# Designing a nanobody against a KilA-N domain protein

The target is a KilA-N DNA-binding domain-containing protein from unclassified Candidatus Omnitrophota.

Target sequence: MLREDKVIEKIIMKDGKLAISAKDLAGLYKVDESTVVGVIEQKENDFPADFAIKDRDGYFLTESGVAIMLSFLNSDYIAQVNIMALRIFRRIRELFSEYDNGLSAKMIELERKIDGSKDMTSKH

Starting nanobody, numbered sequentially along the chain: EVQLVESGGGVVQPGGSLRLSCVASRIDVEDYRMAWYRQTPGNQRDWLATITSSGSLYYADSVKGRFTVSRDNAKNTVYLQMNSLRPEDTALYYCRDYDRGYWGQGTLVTVSS

Predicted complex (target, then binder):
């Protein structure tokens, strides 16, 4: 049975977006990496840059890329993996939003203390 | 402007082999993701194989074990070694710089007795 902690550790920050490598996603799906890469290569109109990040050495799927992958790799097992992965993507994104809001509020408070300024909303 | 020139196509019997070449100009093939595709009349181009700048290799299931992509950086050339050819491999074969979207003109492979 696939565990959430195994999925969480595969999600990384790539070019400012949460993503999973095609290698790691293929491992979760229990398919060859070429199977995942082949979908991206064959269906490139379905994988614009905000769905699949391609660098010199590899392929990465954003949350959107993982979401549409099921349209091309259809099995009950892969569907279960995708549901878990997408829930984890959402959870991590929510945690980053909570952290970023907290840091912004603290920065606004610190700046107000130092110079008496009360307007820091333009910085966000 | 980037140019990709495929060669090595021809007529071959089932079970035969061919080696396709793709010579690039104005880019170094080692710096980009290079791929092979093929196309039959009335159909979309089908992805076959990719070699990344780091040398990682990816193959479509239909050709895995029969086709091998490689490159020779000194000759600025990407190769597709095609073995155990079948009549369904008959197609126009294209080299592509996937990162920049450039296509070659294609080379025709015909597998027929």
């Amino acid at each position: 049975m696939l565990r959430e902690d195994k999925v969480i550790e595969k999600i990384i920050m790539k070019d400012g977006k949460l993503a999973i490598s095609a290698k790691d996603l293929a491992g979760l799906y229990k398919v060859d990496e070429s199977t995942v890469v082949g979908v991206i290569e064959q269906k490139e109109n379905d994988f614009p840059a905000d769905f699949a990040i391609k660098d010199r050495d590899g392929y990465f799927l954003t949350e959107s890329g993982v979401a549409i992958m099921l349209s091309f790799l259809n099995s009950d097992y892969i569907a279960q993996v995708n549901i878990m992965a997408l829930r984890i993507f959402r959870r991590i994104r929510e945690l980053f939003s909570e952290y970023d809001n907290g840091l912004s509020a603290k920065m606004i408070e610190l700046e107000r203390k130092i110079d008496g300024s009360k307007d820091m909303t333009s910085k966000h | 402007e980037v140019q990709l020139v495929e060669s090595g196509g021809g007529v071959v019997q089932p079970g035969g082999s061919l080696r396709l070449s793709c010579v690039a100009s104005r880019i170094d093939v080692e710096d980009y993701r290079m791929a092979w595709y093929r196309q039959t009349p009335g159909n979309q181009r089908d992805w076959l194989a990719t070699i990344t700048s780091s040398g990682s290799l990816y193959y479509a299931d239909s050709v895995k074990g029969r086709f091998t992509v490689s490159r020779d950086n000194a000759k600025n050339t990407v190769y597709l070694q095609m073995n155990s050819l079948r009549p369904e491999d008959t197609a126009l074969y294209y080299c592509r710089d996937y990162d920049r979207g450039y296509w070659g003109q294609g080379t025709l492979v015909t597998v027929s007795s």

All structures here are computer models, and every outcome is predicted by scoring them rather than measured.

## The CDR2 loop and its CDR3 neighbours

What does T50W+T52D, in the binder's CDR2, do to the starting design? The candidate ranks far lower and is set aside. Binder T50 originally hydrogen-bonds to target E41, while T52 grazes target R56 and Y59. The mutant cannot be placed reliably, so its contacts are unknown, but tryptophan may be too bulky for the space beside E41.

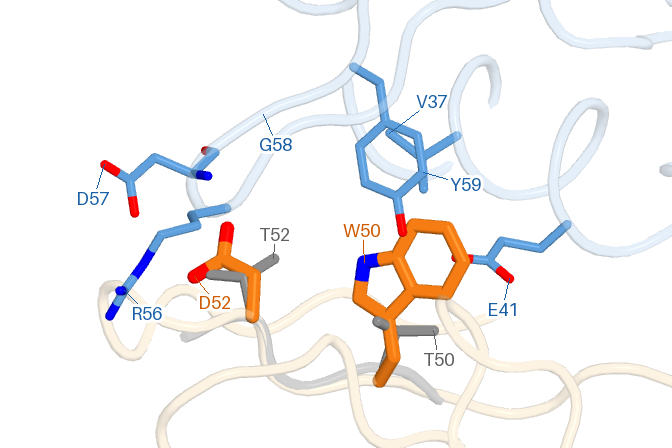
T50W+T52D overlaid on the earlier pose near target E41, R56 and Y59, with old side chains gray, new ones orange and target residues blue. The close-ups each come from a single predicted structure, whose polar contacts are dashed; the discussion ignores those that don't recur across predictions.

How does S53P+Y98R, spanning CDR2 and CDR3, fare? It ranks far higher and becomes the best design so far. Binder P53 still rests against target R56, though it loses serine's hydrogen bond to that backbone. Where binder Y98 lay against target E41, E44 and K54, R98 forms salt bridges with the glutamates. That charge pairing plausibly outweighs repulsion from the nearby K54, although proline may also help by stiffening CDR2.

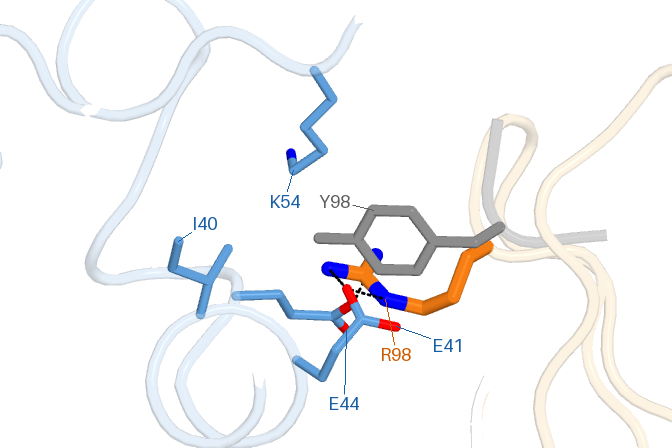
Binder Y98R beside target I40, E41, E44 and K54.

With those mutations in place, what about S54L in CDR2? It is far inferior by the score and is dropped. Binder S54 sits against target D57 and hydrogen-bonds to it, whereas the leucine version finds no dependable binding position. A larger, oily side chain probably fits poorly beside this charged loop.

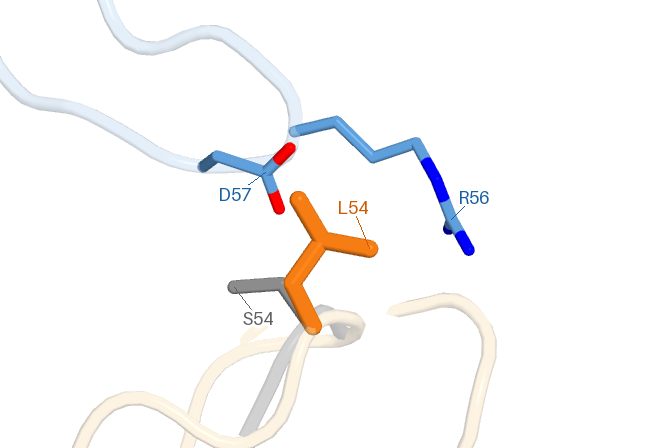
Binder S54L overlaid on the earlier pose, with target R56 and D57.

What follows from Y59W+R98Q, in the binder's CDR2 and CDR3? The candidate is expected to be a weaker binder and is not kept. Binder W59 preserves the hydrogen bond to target S34, which uses the binder's backbone. Neutral Q98 hydrogen-bonds to target E41 but gives up the salt bridges with E41 and E44, a likely cost. Binder R33, Y37 and R45 also lose hydrogen bonds.

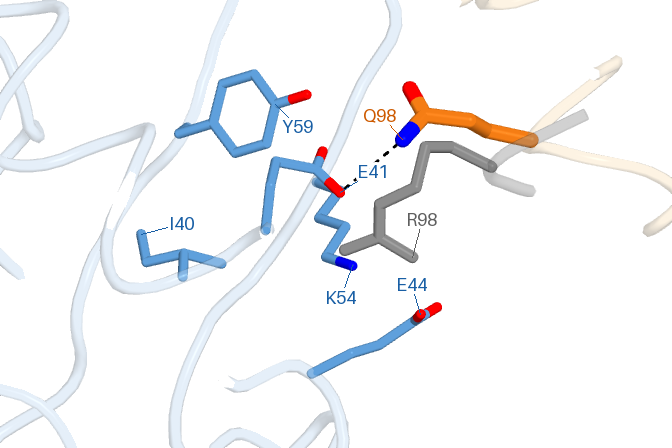
Binder R98Q among target E41, E44, K54 and Y59.

And T52S+R98I, in the same loops? This pair ranks far lower and is discarded, with no trustworthy model of the complex. Binder T52 has only slight contact to lose, so suspicion falls on I98, which cannot pair with the charges of target E41 and E44. The effects are not separated, however.

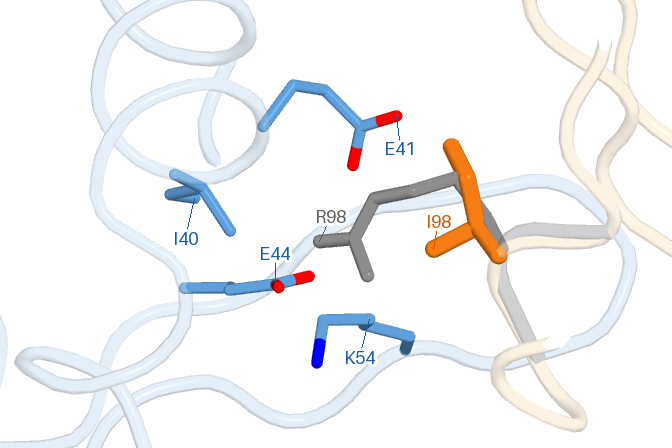
Binder R98I overlaid on the earlier pose, with target E41, E44 and K54.

Where does P53L+R96P, again in CDR2 and CDR3, land? It ranks lower, so neither mutation stays. Binder L53 keeps touching target R56 and adds a hydrogen bond between their backbones. P96, however, loses arginine's salt bridge to target E44, and binder T50 and R98 loosen their contact with target E41. The losses at the glutamates seem to outweigh the gain.

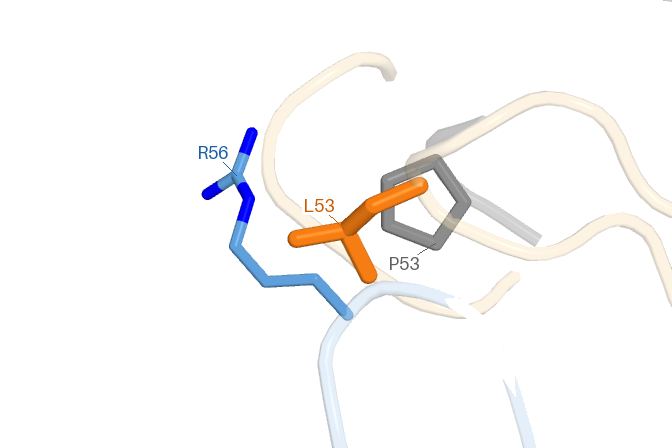
Binder P53L next to target R56.

## CDR1 and CDR2 around the target's K54 to Y59 stretch

What happens with R33I+T52N, in CDR1 and CDR2? The candidate is inferior by the score and is left behind. Binder R33 lies along target K54 and Y59, hydrogen-bonding to that tyrosine and the D55 and G58 backbones. Shorter, nonpolar I33 retains only the K54 contact, which may explain the decline, while N52 merely brushes target G58. At target E41, binder Y37 gains a hydrogen bond and T50 loses its own.

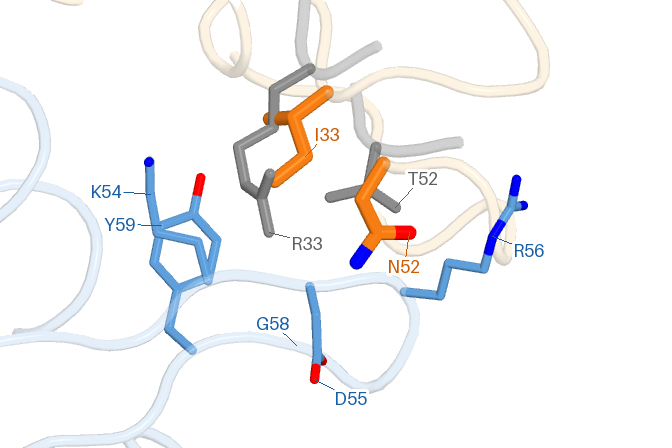
Binder R33I+T52N near target K54, D55, G58 and Y59.

How does T50G+L57I, within CDR2, compare? It ranks lower and is not adopted. Binder residue 57 only skims target S34 either way. G50 lacks the hydroxyl that bonded to target E41, making it the likelier cause, and binder R33 and Y37 also lose hydrogen bonds to the target's backbone.

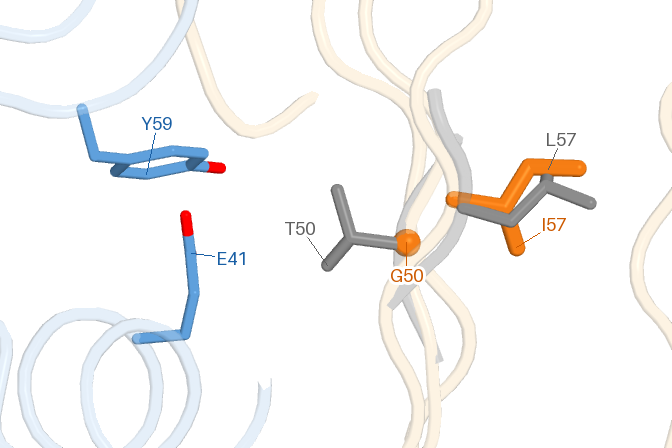
Binder T50G+L57I with target E41 and Y59.

What comes of Y32H+S54G, in CDR1 and CDR2? It is superior by the score and becomes the best design so far. Binder residue 32 has no lasting target contact in either form. G54 exchanges serine's contact with target D57 for a backbone-to-backbone hydrogen bond with R56. Binder T52 and S56 gain bonds to the target's R56 and D57 backbones, while binder R33 loses its bond to target G58. Glycine may let the loops settle closer together, though H32 could contribute indirectly.

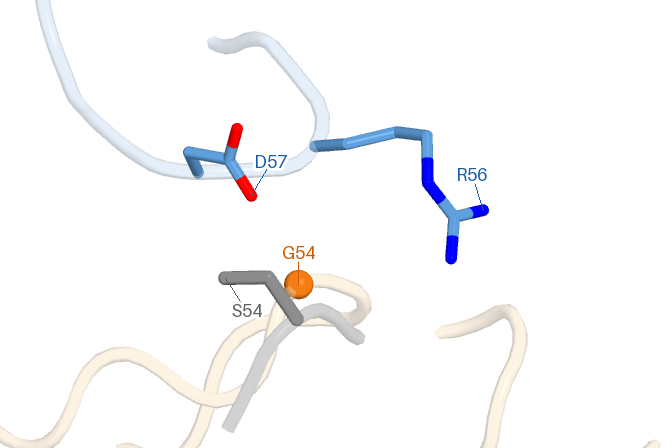
Binder S54G beside target R56 and D57.

Building on that design, what does S56Q do in CDR2? It ranks about level, and serine stays. Binder Q56 leans against target D57 instead of hydrogen-bonding to its backbone, apparently an even trade.

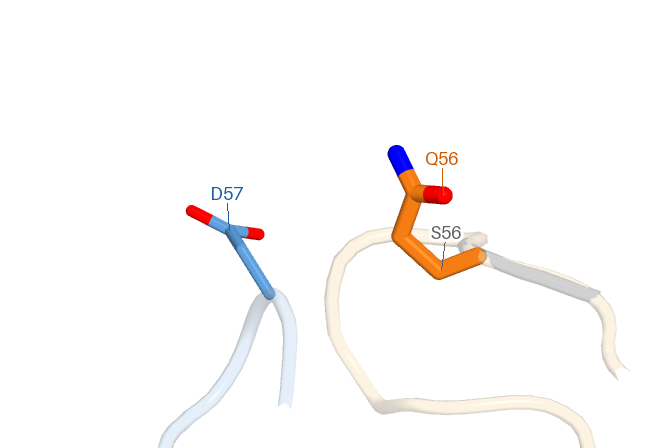
Binder S56Q next to target D57.

What if CDR2 takes T50R alone? The candidate is expected to be a much weaker binder and is rejected. The hydrogen bond from binder T50 to target E41 might seem replaceable by a salt bridge, yet no convincing complex emerges. Together with the tryptophan and glycine candidates, this suggests a site suited to a small polar side chain.

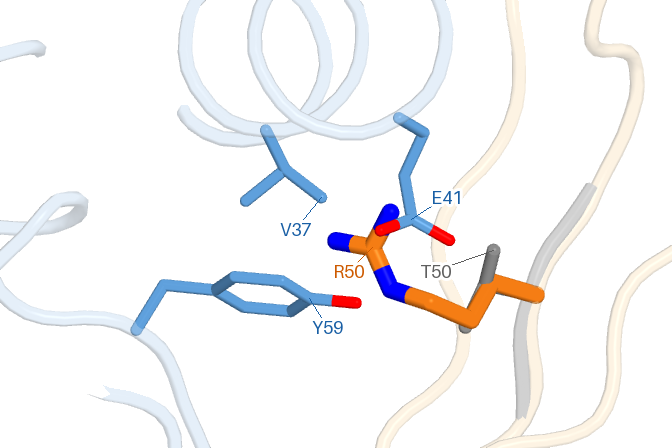
Binder T50R overlaid on the earlier pose, with target V37, E41 and Y59.

How does the same loop respond to P53W? The candidate ranks far lower, so proline remains. Binder W53 still lies against target R56, while binder R33 trades its bond to the target's D55 backbone for a salt bridge with E41. These contacts do not readily explain so large a fall.

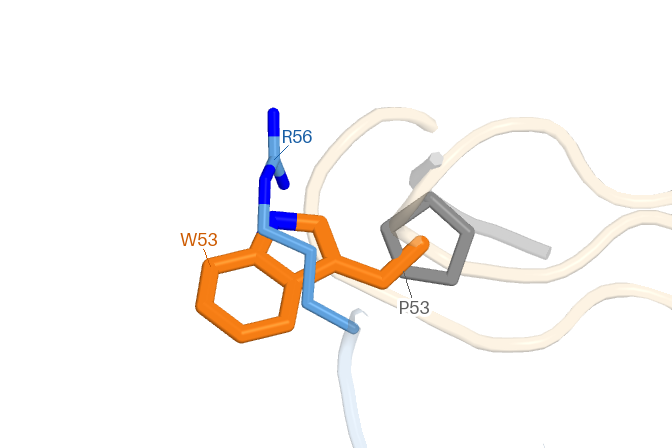
Binder P53W beside target R56.

## Across the target's helix and strands

What is the effect of Y58I+R98F, in CDR2 and CDR3? It is far inferior by the score and goes no further. Binder Y58 hydrogen-bonds to target E33 and covers target S34, V37 and Y59. Isoleucine has neither its ring nor its hydroxyl, and F98 offers no charge to the target's glutamates. Without a reliable structure for the mutant, either loss could be responsible.

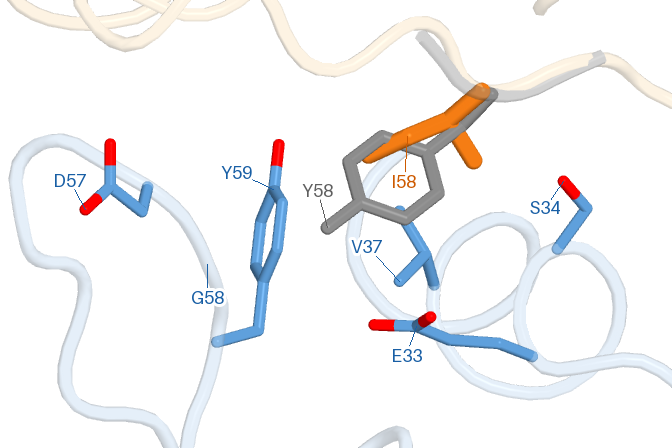
Binder Y58I overlaid on the earlier pose, with target E33, S34, V37 and Y59.

What about L57I+Y58P, confined to CDR2? It ranks far lower and is dropped, with no settled placement on the target. Binder L57 hardly reaches target S34, so the more plausible problem is P58, which removes tyrosine's broad contact with the helix and may distort the binder's backbone.

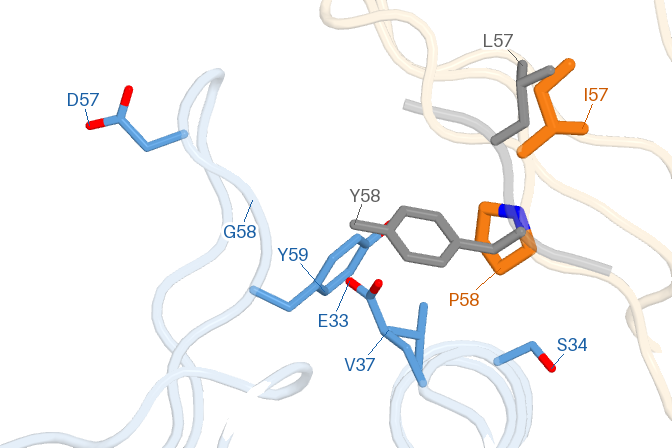
Binder L57I+Y58P overlaid on the earlier pose, with target E33, S34 and V37.

How does D31E+R98Y, in CDR1 and CDR3, turn out? A much weaker binder is predicted, and neither mutation is retained. Binder E31 keeps aspartate's salt bridge with target R56. Y98 nestles against target E41, E44 and K54 without arginine's salt bridges, and binder T50 loses its bond to E41. Since D31E is conservative, this supports the value of R98 without proving it.

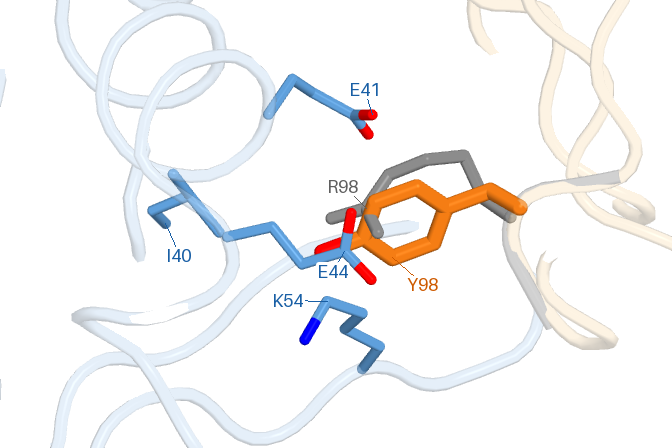
Binder R98Y among target I40, E41, E44 and K54.

Where does R33N, in CDR1, rank? It comes out lower and is set aside. Binder N33 touches target K54 but loses arginine's contacts with target D55 and Y59. Asparagine is polar, so its resemblance to the isoleucine result suggests that both are too short.

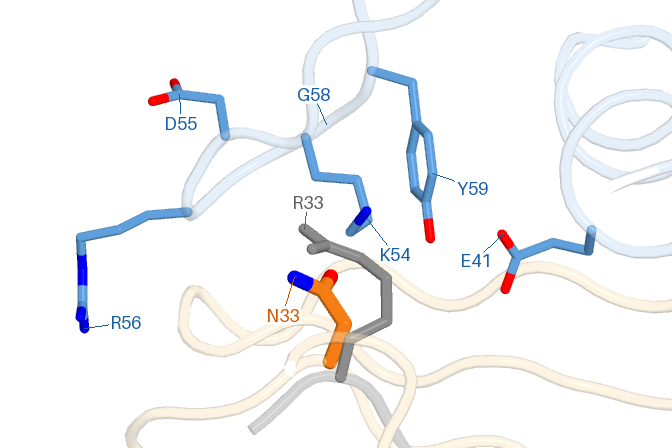
Binder R33N near target K54, D55, G58 and Y59.

And R33Y at the same position? It is expected to be a stronger binder and becomes the best design so far. Binder Y33 spreads across target K54, D55, G58 and Y59. It loses arginine's hydrogen bond to that Y59, keeps the bond to the D55 backbone and adds another to the G58 backbone. Binder R98 gains hydrogen bonds to target K54 and Y59, while binder Y58 stops resting on target Y59. A broad ring tipped with a hydroxyl seems to provide both reach and fit.

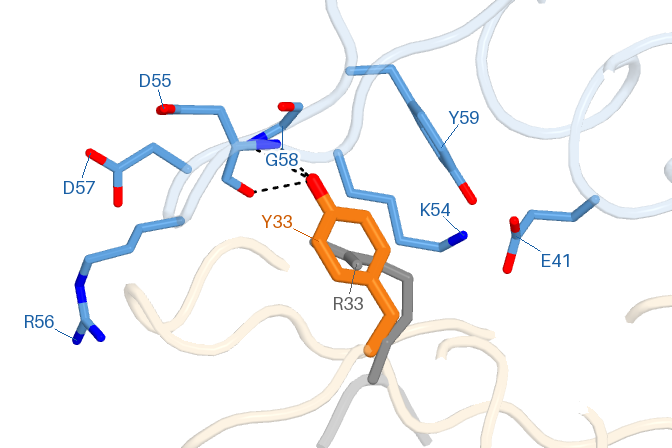
Binder R33Y with target K54, D55, G58 and Y59.

What does Y58R+Y59K, in the binder's CDR2, do to that design? It ranks far lower and is not carried forward. Positive charges might appear to suit target D32 and E33, but the modelled placement becomes uncertain. Binder Y59 bonds to target S34 through its backbone, so losing the Y58 ring from target E33, S34 and V37 is the likelier cause.

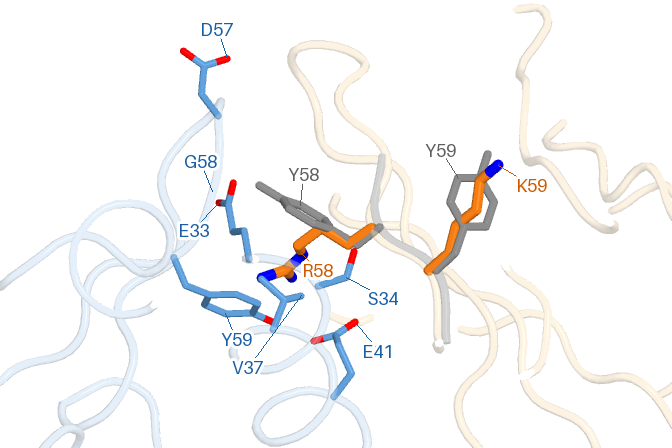
Binder Y58R+Y59K overlaid on the earlier pose, with target E33, S34, V37 and D57.

## The whole interface

The best design overall carries Y32H+R33Y+S53P+S54G+Y98R. It ranks far higher than the start, and its interface is predicted with confidence.

Final sequence: EVQLVESGGGVVQPGGSLRLSCVASRIDVEDHYMAWYRQTPGNQRDWLATITPGGSLYYADSVKGRFTVSRDNAKNTVYLQMNSLRPEDTALYYCRDRDRGYWGQGTLVTVSS

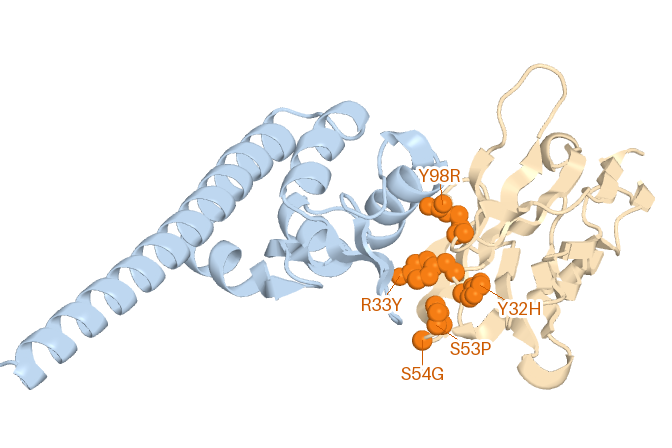
The final complex, with the target pale blue, the binder pale orange and side chains that differ from the start as orange spheres.

Against target E41 and E44, the predictions favor long, positive side chains at binder positions 96 and 98, with a small hydrogen-bonding threonine at 50. Along the target's K54 to Y59 stretch, they favor tyrosine at binder position 33 and a compact P53 and G54 turn, with T52 and S56 bonding to the target's backbone.

They also favor keeping binder Y58 against target E33, S34 and V37, although binder positions 58, 96 and 98 are only ever changed alongside others. The untested framework residues Y37, R45, W47 and K64 complete the modelled contact with the helix and target D32.

The predictions argue against bulk at binder positions 50, 53 and 54, short side chains at 33, and giving up the ring at 58 or the charges at 96 and 98. A nearby acidic residue on the target is not reason enough to add a positive charge, since the side chain must also fit.